# Side chain by side chain: a nanobody against a DUF370 protein

The target was a DUF370 domain-containing protein from a Clostridiaceae bacterium, and the sequence used may cover just one domain. The binder, a nanobody, was modelled against a site combining a beta strand with neighbouring helices and loops. Every structure and binding effect described here came from computation, not from measurement.

Target sequence: MDNTIFIRIGDSSVISLQRLIAIVDANSAPIRRMIQEARDRGTLIDTTYGKKTEAVLIMDSDHIILSSRDINQLNKTIDEAIKNKEEE

Starting nanobody: QVQLQESGGGLVQAGGSLRLSCTTSGFLSSLNLSSWFRQAPGEEREFVGAISRNGRFTDYADSVKGRFTISRDNAKNTFYLQMNSLKTEDTAVYYCAKGFLTSGGGRQEGARYWGQGTQVTVSS

Predicted structure:
Amino acid sequence: MDNTIFIRIGDSSVISLQRLIAIVDANSAPIRRMIQEARDRGTLIDTTYGKKTEAVLIMDSDHIILSSRDINQLNKTIDEAIKNKEEE
Amino acid sequence: QVQLQESGGGLVQAGGSLRLSCTTSGFLSSLNLSSWFRQAPGEEREFVGAISRNGRFTDYADSVKGRFTISRDNAKNTFYLQMNSLKTEDTAVYYCAKGFLTSGGGRQEGARYWGQGTQVTVSS
């Protein structure tokens, strides 16, 4: 039985927190290279819907997900979801 | 209730080895990333390394690469830090943690849940 926690990462996108490895700022050379490599390999999931990419979520499936929500917004969403799970 | 418990700390001579264990309970066991941090006196807590639940993602601080290895036993809800070729600068309180990594805020704040810490002292 999984204790699955879902978080919203965009207008129409949710992920399972249990699959998340890391959240990183999108504006660095290593991350830009990672994005390009994932695009080339077909492991990039773009949930920005044309908005600026603010963060990259690294998943345990070797996919990366582009989010238009910044790290602060994502962290707040995650903190709220974890707190709700703790109170169950 | 949730908890993390470290064990295996102690005093060891430089060049020696030590294995730390972290046991998790509750929903913490299902969170993907298992990580180790350490804090020397008067310093800020620093990342040591991490491993994903399926073992495919691993990451280590440069200062410990090649000497430390993280592993996990998902059936026992336990993960480990094998420390080899220990140096006096490895002396610190070691904390295990569950969660994910983040680069926000200018400091790595990925872990959401922390153990109480276990002392590792490396003597010359």

Residues are numbered sequentially along each chain, without an antibody numbering scheme.

At the start, the nanobody's CDR3 loop ran alongside the target's strand, forming backbone hydrogen bonds with target I21 and I23. CDR1 and CDR2 surrounded target I21 and made polar contacts with target Q18, D60 and D62. Each mutant below was compared with the baseline, meaning the best design up to that point.

## 1. F100H

Replacing phenylalanine with histidine at CDR3 position 100 had a positive predicted effect. The phenylalanine had rested against target L17, L20, I23 and I78. Histidine gave up L17, kept the others and added a hydrogen bond to target N75. A smaller ring may have fitted this mostly hydrophobic patch more comfortably. F100H entered the baseline.

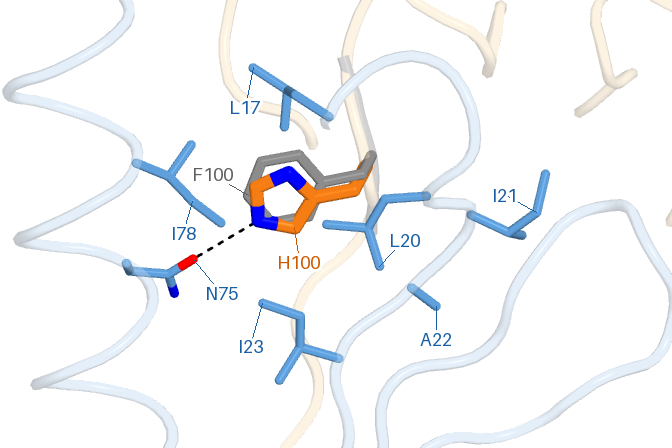
F100H, with the old side chain in gray, the new one in orange, and target residues including L20, I23, N75 and I78 in blue. Each close-up shows one of several predicted models, with close polar atoms joined by dashes; the text follows the consensus of the predictions, so the two can differ.

## 2. F27R

The predicted effect of F27R, in CDR1, was neutral. Arginine retained the phenylalanine's contacts with target I5, I82 and K85 and reached E86, but it brought a positive charge close to that of K85. Elsewhere, binder S30 gained contacts while binder L33 and F57 came away from target I21. These changes may have cancelled out, and the baseline kept F27.

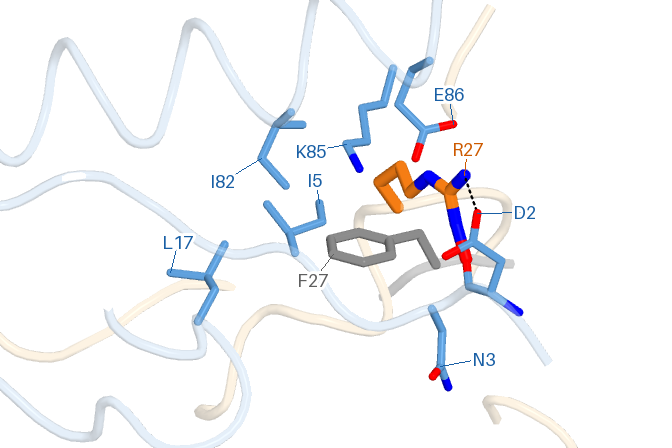
F27R beside target I5, I82, K85 and E86.

## 3. G104R

For G104R in CDR3, the predicted effect was positive. Glycine, which has no side chain, had only grazed target D25. Arginine extended to a target helix, lying against I71 and hydrogen bonding to N72, a plausible match for its long hydrocarbon stem and polar tip. Next door, the backbone of binder G105 gained a hydrogen bond to target D25. The substitution was carried forward.

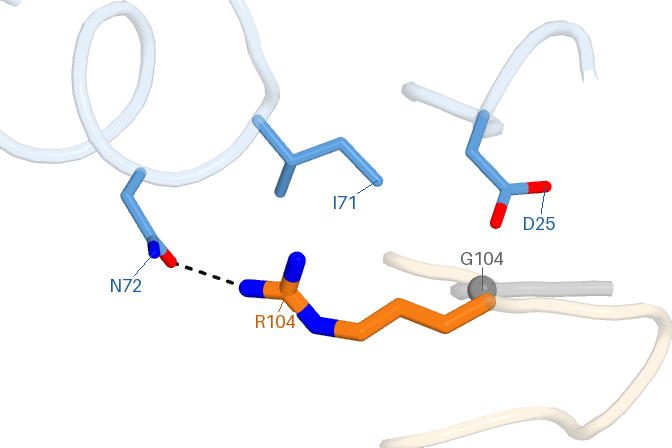
G104R with target D25, I71 and N72.

## 4. S103I

S103I, one position earlier in CDR3, had a positive predicted effect and joined the baseline. Both serine and isoleucine made backbone hydrogen bonds with target I23 and D25 and touched V24, so the contacts alone did not explain the gain. Isoleucine may have covered the hydrophobic V24 more fully, and its branched side chain generally suits a strand.

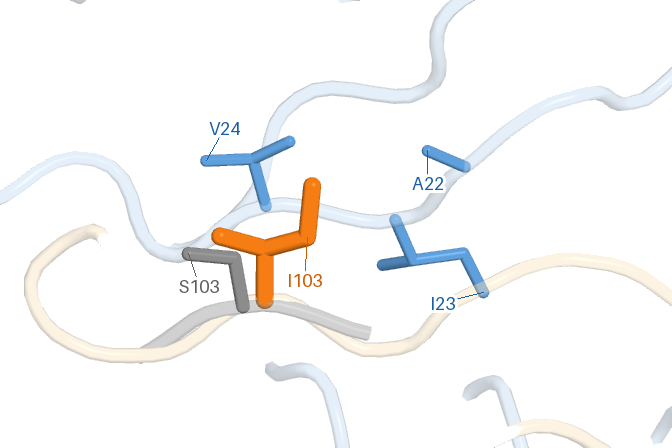
S103I alongside target A22, I23 and V24.

## 5. I103T

With I103T, the predicted effect was negative, so isoleucine stayed. Threonine preserved the backbone bonds to target I23 and D25 and the contact with V24. It branches at the same carbon as isoleucine but is smaller and carries a hydroxyl, as serine does. This suggests that nonpolar bulk mattered here beyond branching alone.

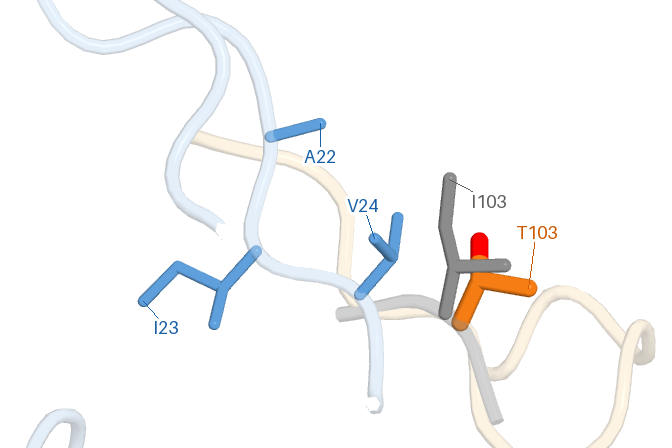
I103T alongside target A22, I23 and V24.

## 6. H100V

Putting valine in place of the CDR3 histidine gave a positive predicted effect. Valine held on to target L20 and I23 and added A22, while giving up I78 and the hydrogen bond to N75. That bond was evidently dispensable.

Elsewhere, binder S52 met target I21, binder F57 met target I58, and binder L101 met target A22. A compact side chain may have let the surrounding surfaces settle together. V100 replaced H100 in the baseline.

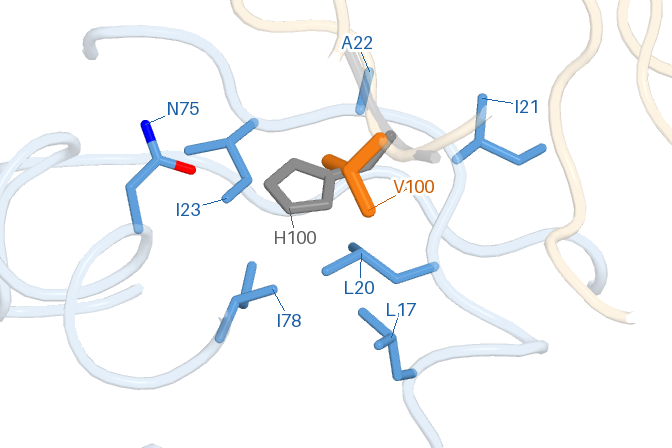
H100V among target L20, A22, I23, N75 and I78.

## 7. V100F

Restoring the original phenylalanine at position 100 had a negative predicted effect. The ring reached target L17, I21 and I78 but lost A22. Binder F27, S52 and F57 also lost their respective contacts with target I82, I21 and I58. Broader local packing seemed to come at a cost to the rest of the interface, and valine was retained.

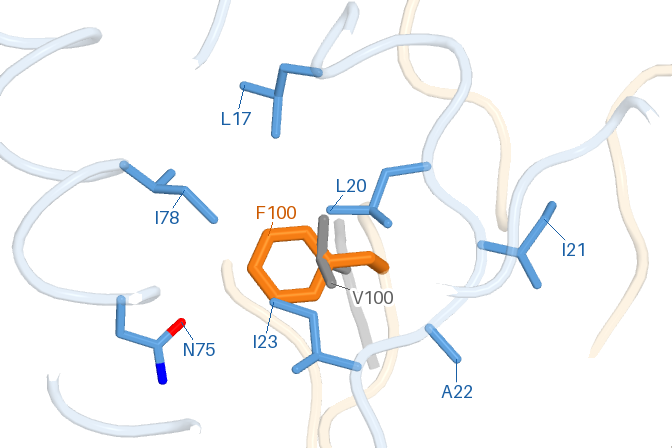
V100F among target L17, L20, I21, A22, I23 and I78.

## 8. L33W

In CDR1, L33W produced a strongly negative predicted effect. Tryptophan touched target I21, as leucine had, and even hydrogen bonded to its backbone. However, binder N32 lost its hydrogen bond to target D60, binder S52 left target I21, and binder F27 changed partners. The bulky ring may have displaced its neighbours. The baseline kept L33.

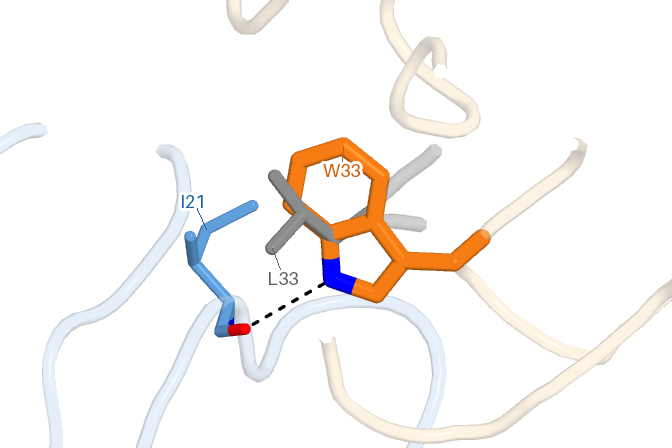
L33W next to target I21.

## 9. R104F

The predicted effect of R104F was strongly negative, and it was not kept. Arginine's contacts with target I71 and N72 disappeared, and the phenylalanine lay against target D25, a charged partner poorly suited to a nonpolar ring. The backbone hydrogen bond from binder G105 also moved from target D25 to S28.

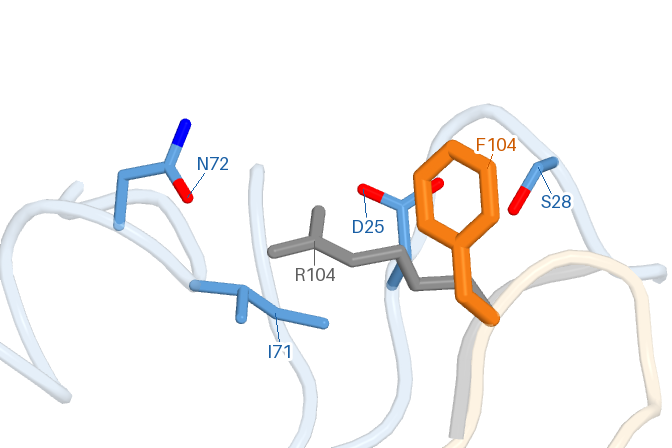
R104F with target D25, S28, I71 and N72.

## 10. L101W

Exchanging CDR3 leucine 101 for tryptophan had a large negative predicted effect. The backbone bonds to target I21 and I23 survived, as did the contact with A22, although binder F57 lost target I58. Such modest changes did not account for the size of the penalty. The ring may simply have been too bulky, and leucine remained.

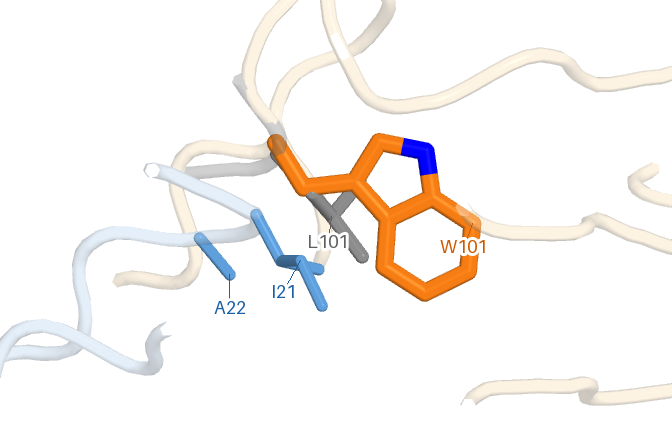
L101W beside target I21 and A22.

## 11. L101Y

Tyrosine at the same position was strongly negative in its predicted effect. It kept leucine's backbone pairing with target I23 but lost the pairing with I21 and the contact with A22. Binder G105 also lost its bond to target D25. Together with L101W, this suggested that large aromatic rings fitted poorly where the chains paired. L101 stayed in the baseline.

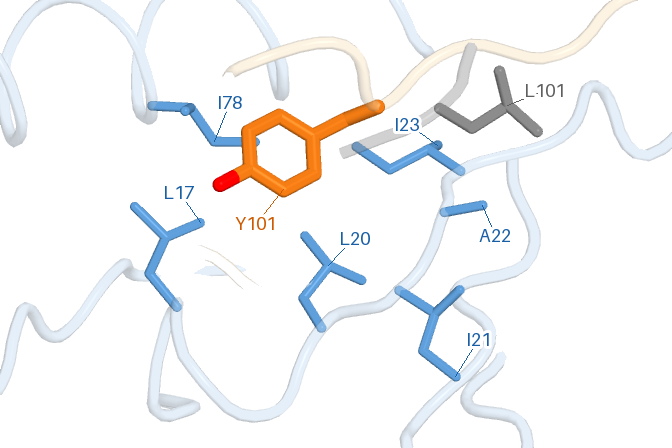
L101Y with target residues including I21, A22 and I23.

## 12. S52T

S52T added a methyl group in CDR2, and the predicted effect was strongly negative. Threonine touched target I21 just as serine had. Binder F57 lost target I58, while binder N32 gained packing against target Q18. Crowding near I21 is possible, but the contacts offered no clear explanation. Serine was retained.

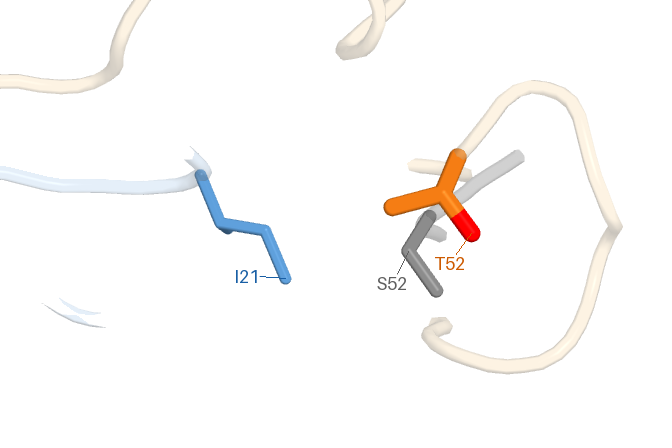
S52T next to target I21.

## 13. R104P

A proline at CDR3 position 104 brought a large negative predicted effect. It only brushed target D25 and replaced neither of arginine's contacts, with target I71 and N72. Binder G105 lost its bond to target D25, and binder L101 lost target A22. Proline's short reach and rigid backbone could both have contributed, and the baseline was unchanged.

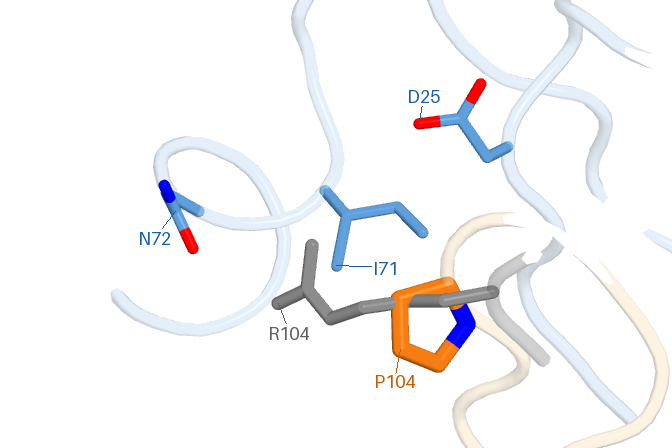
R104P with target D25, I71 and N72.

## 14. R104E

Reversing the charge with R104E had a strongly negative predicted effect. Glutamate still reached target I71, but it lost the hydrogen bond to N72 and sat near the similarly charged D25, probably causing repulsion. As with phenylalanine and proline, the bond from binder G105 to target D25 vanished. Arginine stayed.

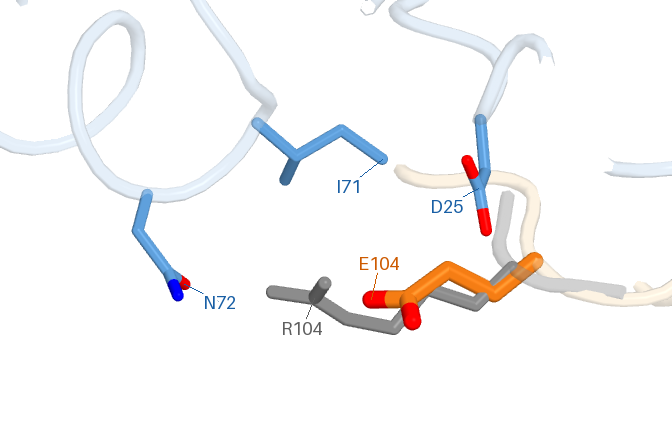
R104E with target D25, I71 and N72.

## 15. T102I

At CDR3 position 102, changing threonine to isoleucine had a positive predicted effect. Threonine had touched target I71, whereas isoleucine touched both I71 and I23. The larger, nonpolar side chain appeared to bridge hydrophobic residues on the target's helix and strand. T102I was carried forward even though binder F57 lost target I58, so that loss alone was unlikely to explain the results for L101W and S52T.

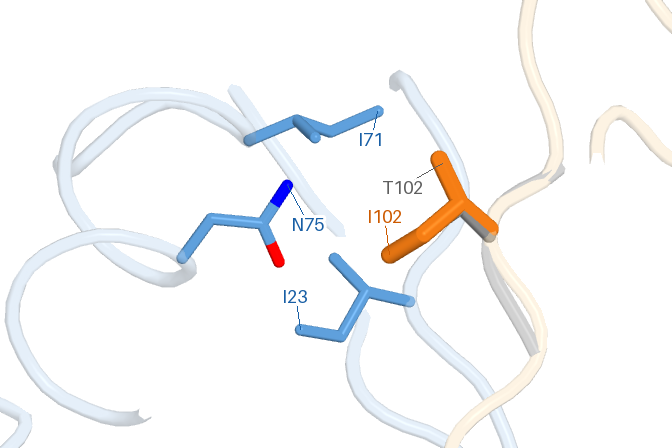
T102I near target I23, I71 and N75.

## 16. V100Y

For V100Y, the predicted effect was negative. Tyrosine kept target L20 and I23, added L17 and I78, and hydrogen bonded to N75. However, neither it nor binder L101 touched target A22 any longer, and binder I102 lost target I23. The ring may have gained its contacts at its neighbours' expense. Valine remained in the baseline.

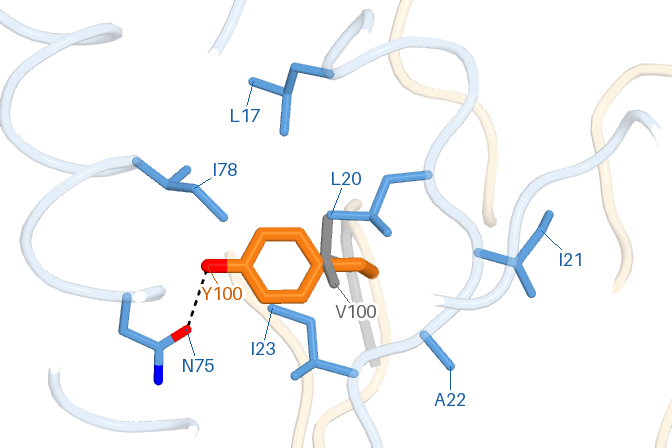
V100Y among target L17, L20, A22, I23, N75 and I78.

## 17. V100F

Tried with I102 now in place, V100F again had a negative predicted effect and was set aside. Phenylalanine once more traded target A22 for L17, I21 and I78, and this time binder L101 lost target A22 as well. The preference for valine thus held with either threonine or isoleucine at binder position 102.

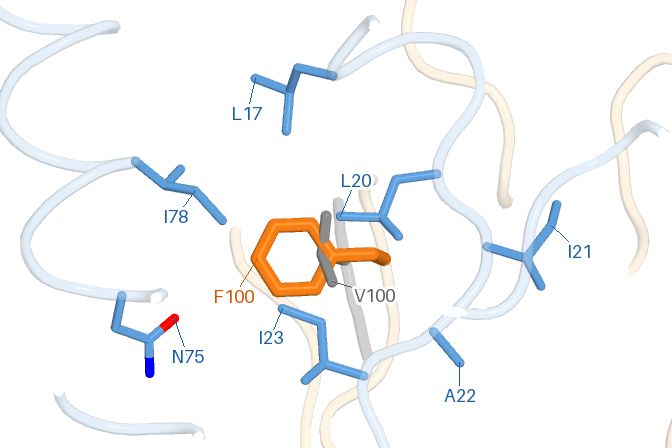
V100F with target L17, L20, I21, A22, I23 and I78.

## 18. V100I

Lengthening valine by one carbon with V100I gave a strongly negative predicted effect. Isoleucine kept target L20 and I23 but exchanged A22 for I21. Of the residues tried here, only valine touched target A22, which may reflect a close fit. Still, neither size nor contacts explained why isoleucine fared worse than the larger aromatics. The baseline kept V100.

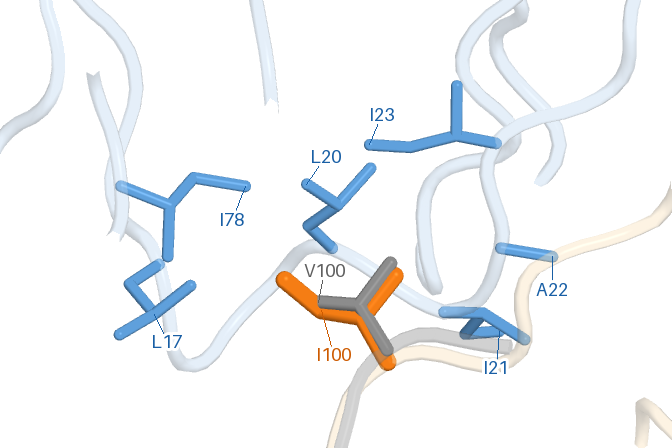
V100I among target L20, I21, A22 and I23.

## The best design

The best design was mutant 15, which carried F100V, T102I, S103I and G104R relative to the start. All four substitutions lay in CDR3. Their combined predicted effect was strongly positive, and the interface was modelled with confidence.

Final nanobody: QVQLQESGGGLVQAGGSLRLSCTTSGFLSSLNLSSWFRQAPGEEREFVGAISRNGRFTDYADSVKGRFTISRDNAKNTFYLQMNSLKTEDTAVYYCAKGVLIIRGGRQEGARYWGQGTQVTVSS

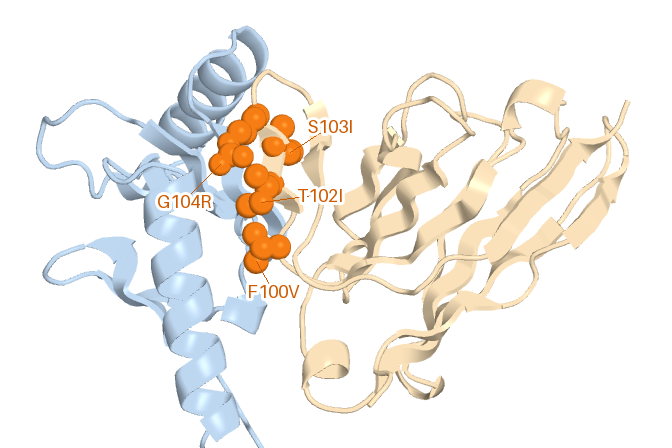
The whole final complex, with the target in pale blue, the binder in pale orange and the side chains that differ from the start as orange spheres.

## What this target wants from a binder

The predictions favored a CDR3 that paired its backbone with the target's strand, using binder positions 101 and 103 to hydrogen bond with target I21, I23 and D25. Along that stretch they preferred aliphatic side chains: a compact valine at 100, leucine at 101, and isoleucine at 102 and 103. At binder position 104 they favored arginine, which could lie against target I71, bond to N72 and avoid a like charge beside D25.

Around this core, binder L33, S52 and F57 enclosed target I21, and binder N32 hydrogen bonded to target Q18 and D60. Binder R56 and R112 formed salt bridges with target D62 and D79, respectively, though no substitution tested their importance.

The predictions argued against aromatic rings at binder positions 33, 100 and 101, small polar residues at 102 and 103, and glycine, proline, phenylalanine or glutamate at 104. Even one extra carbon on binder S52 or V100 was costly. Overall, they favored added hydrophobic bulk at 102 and 103, with the side chains at 52 and 100 kept small.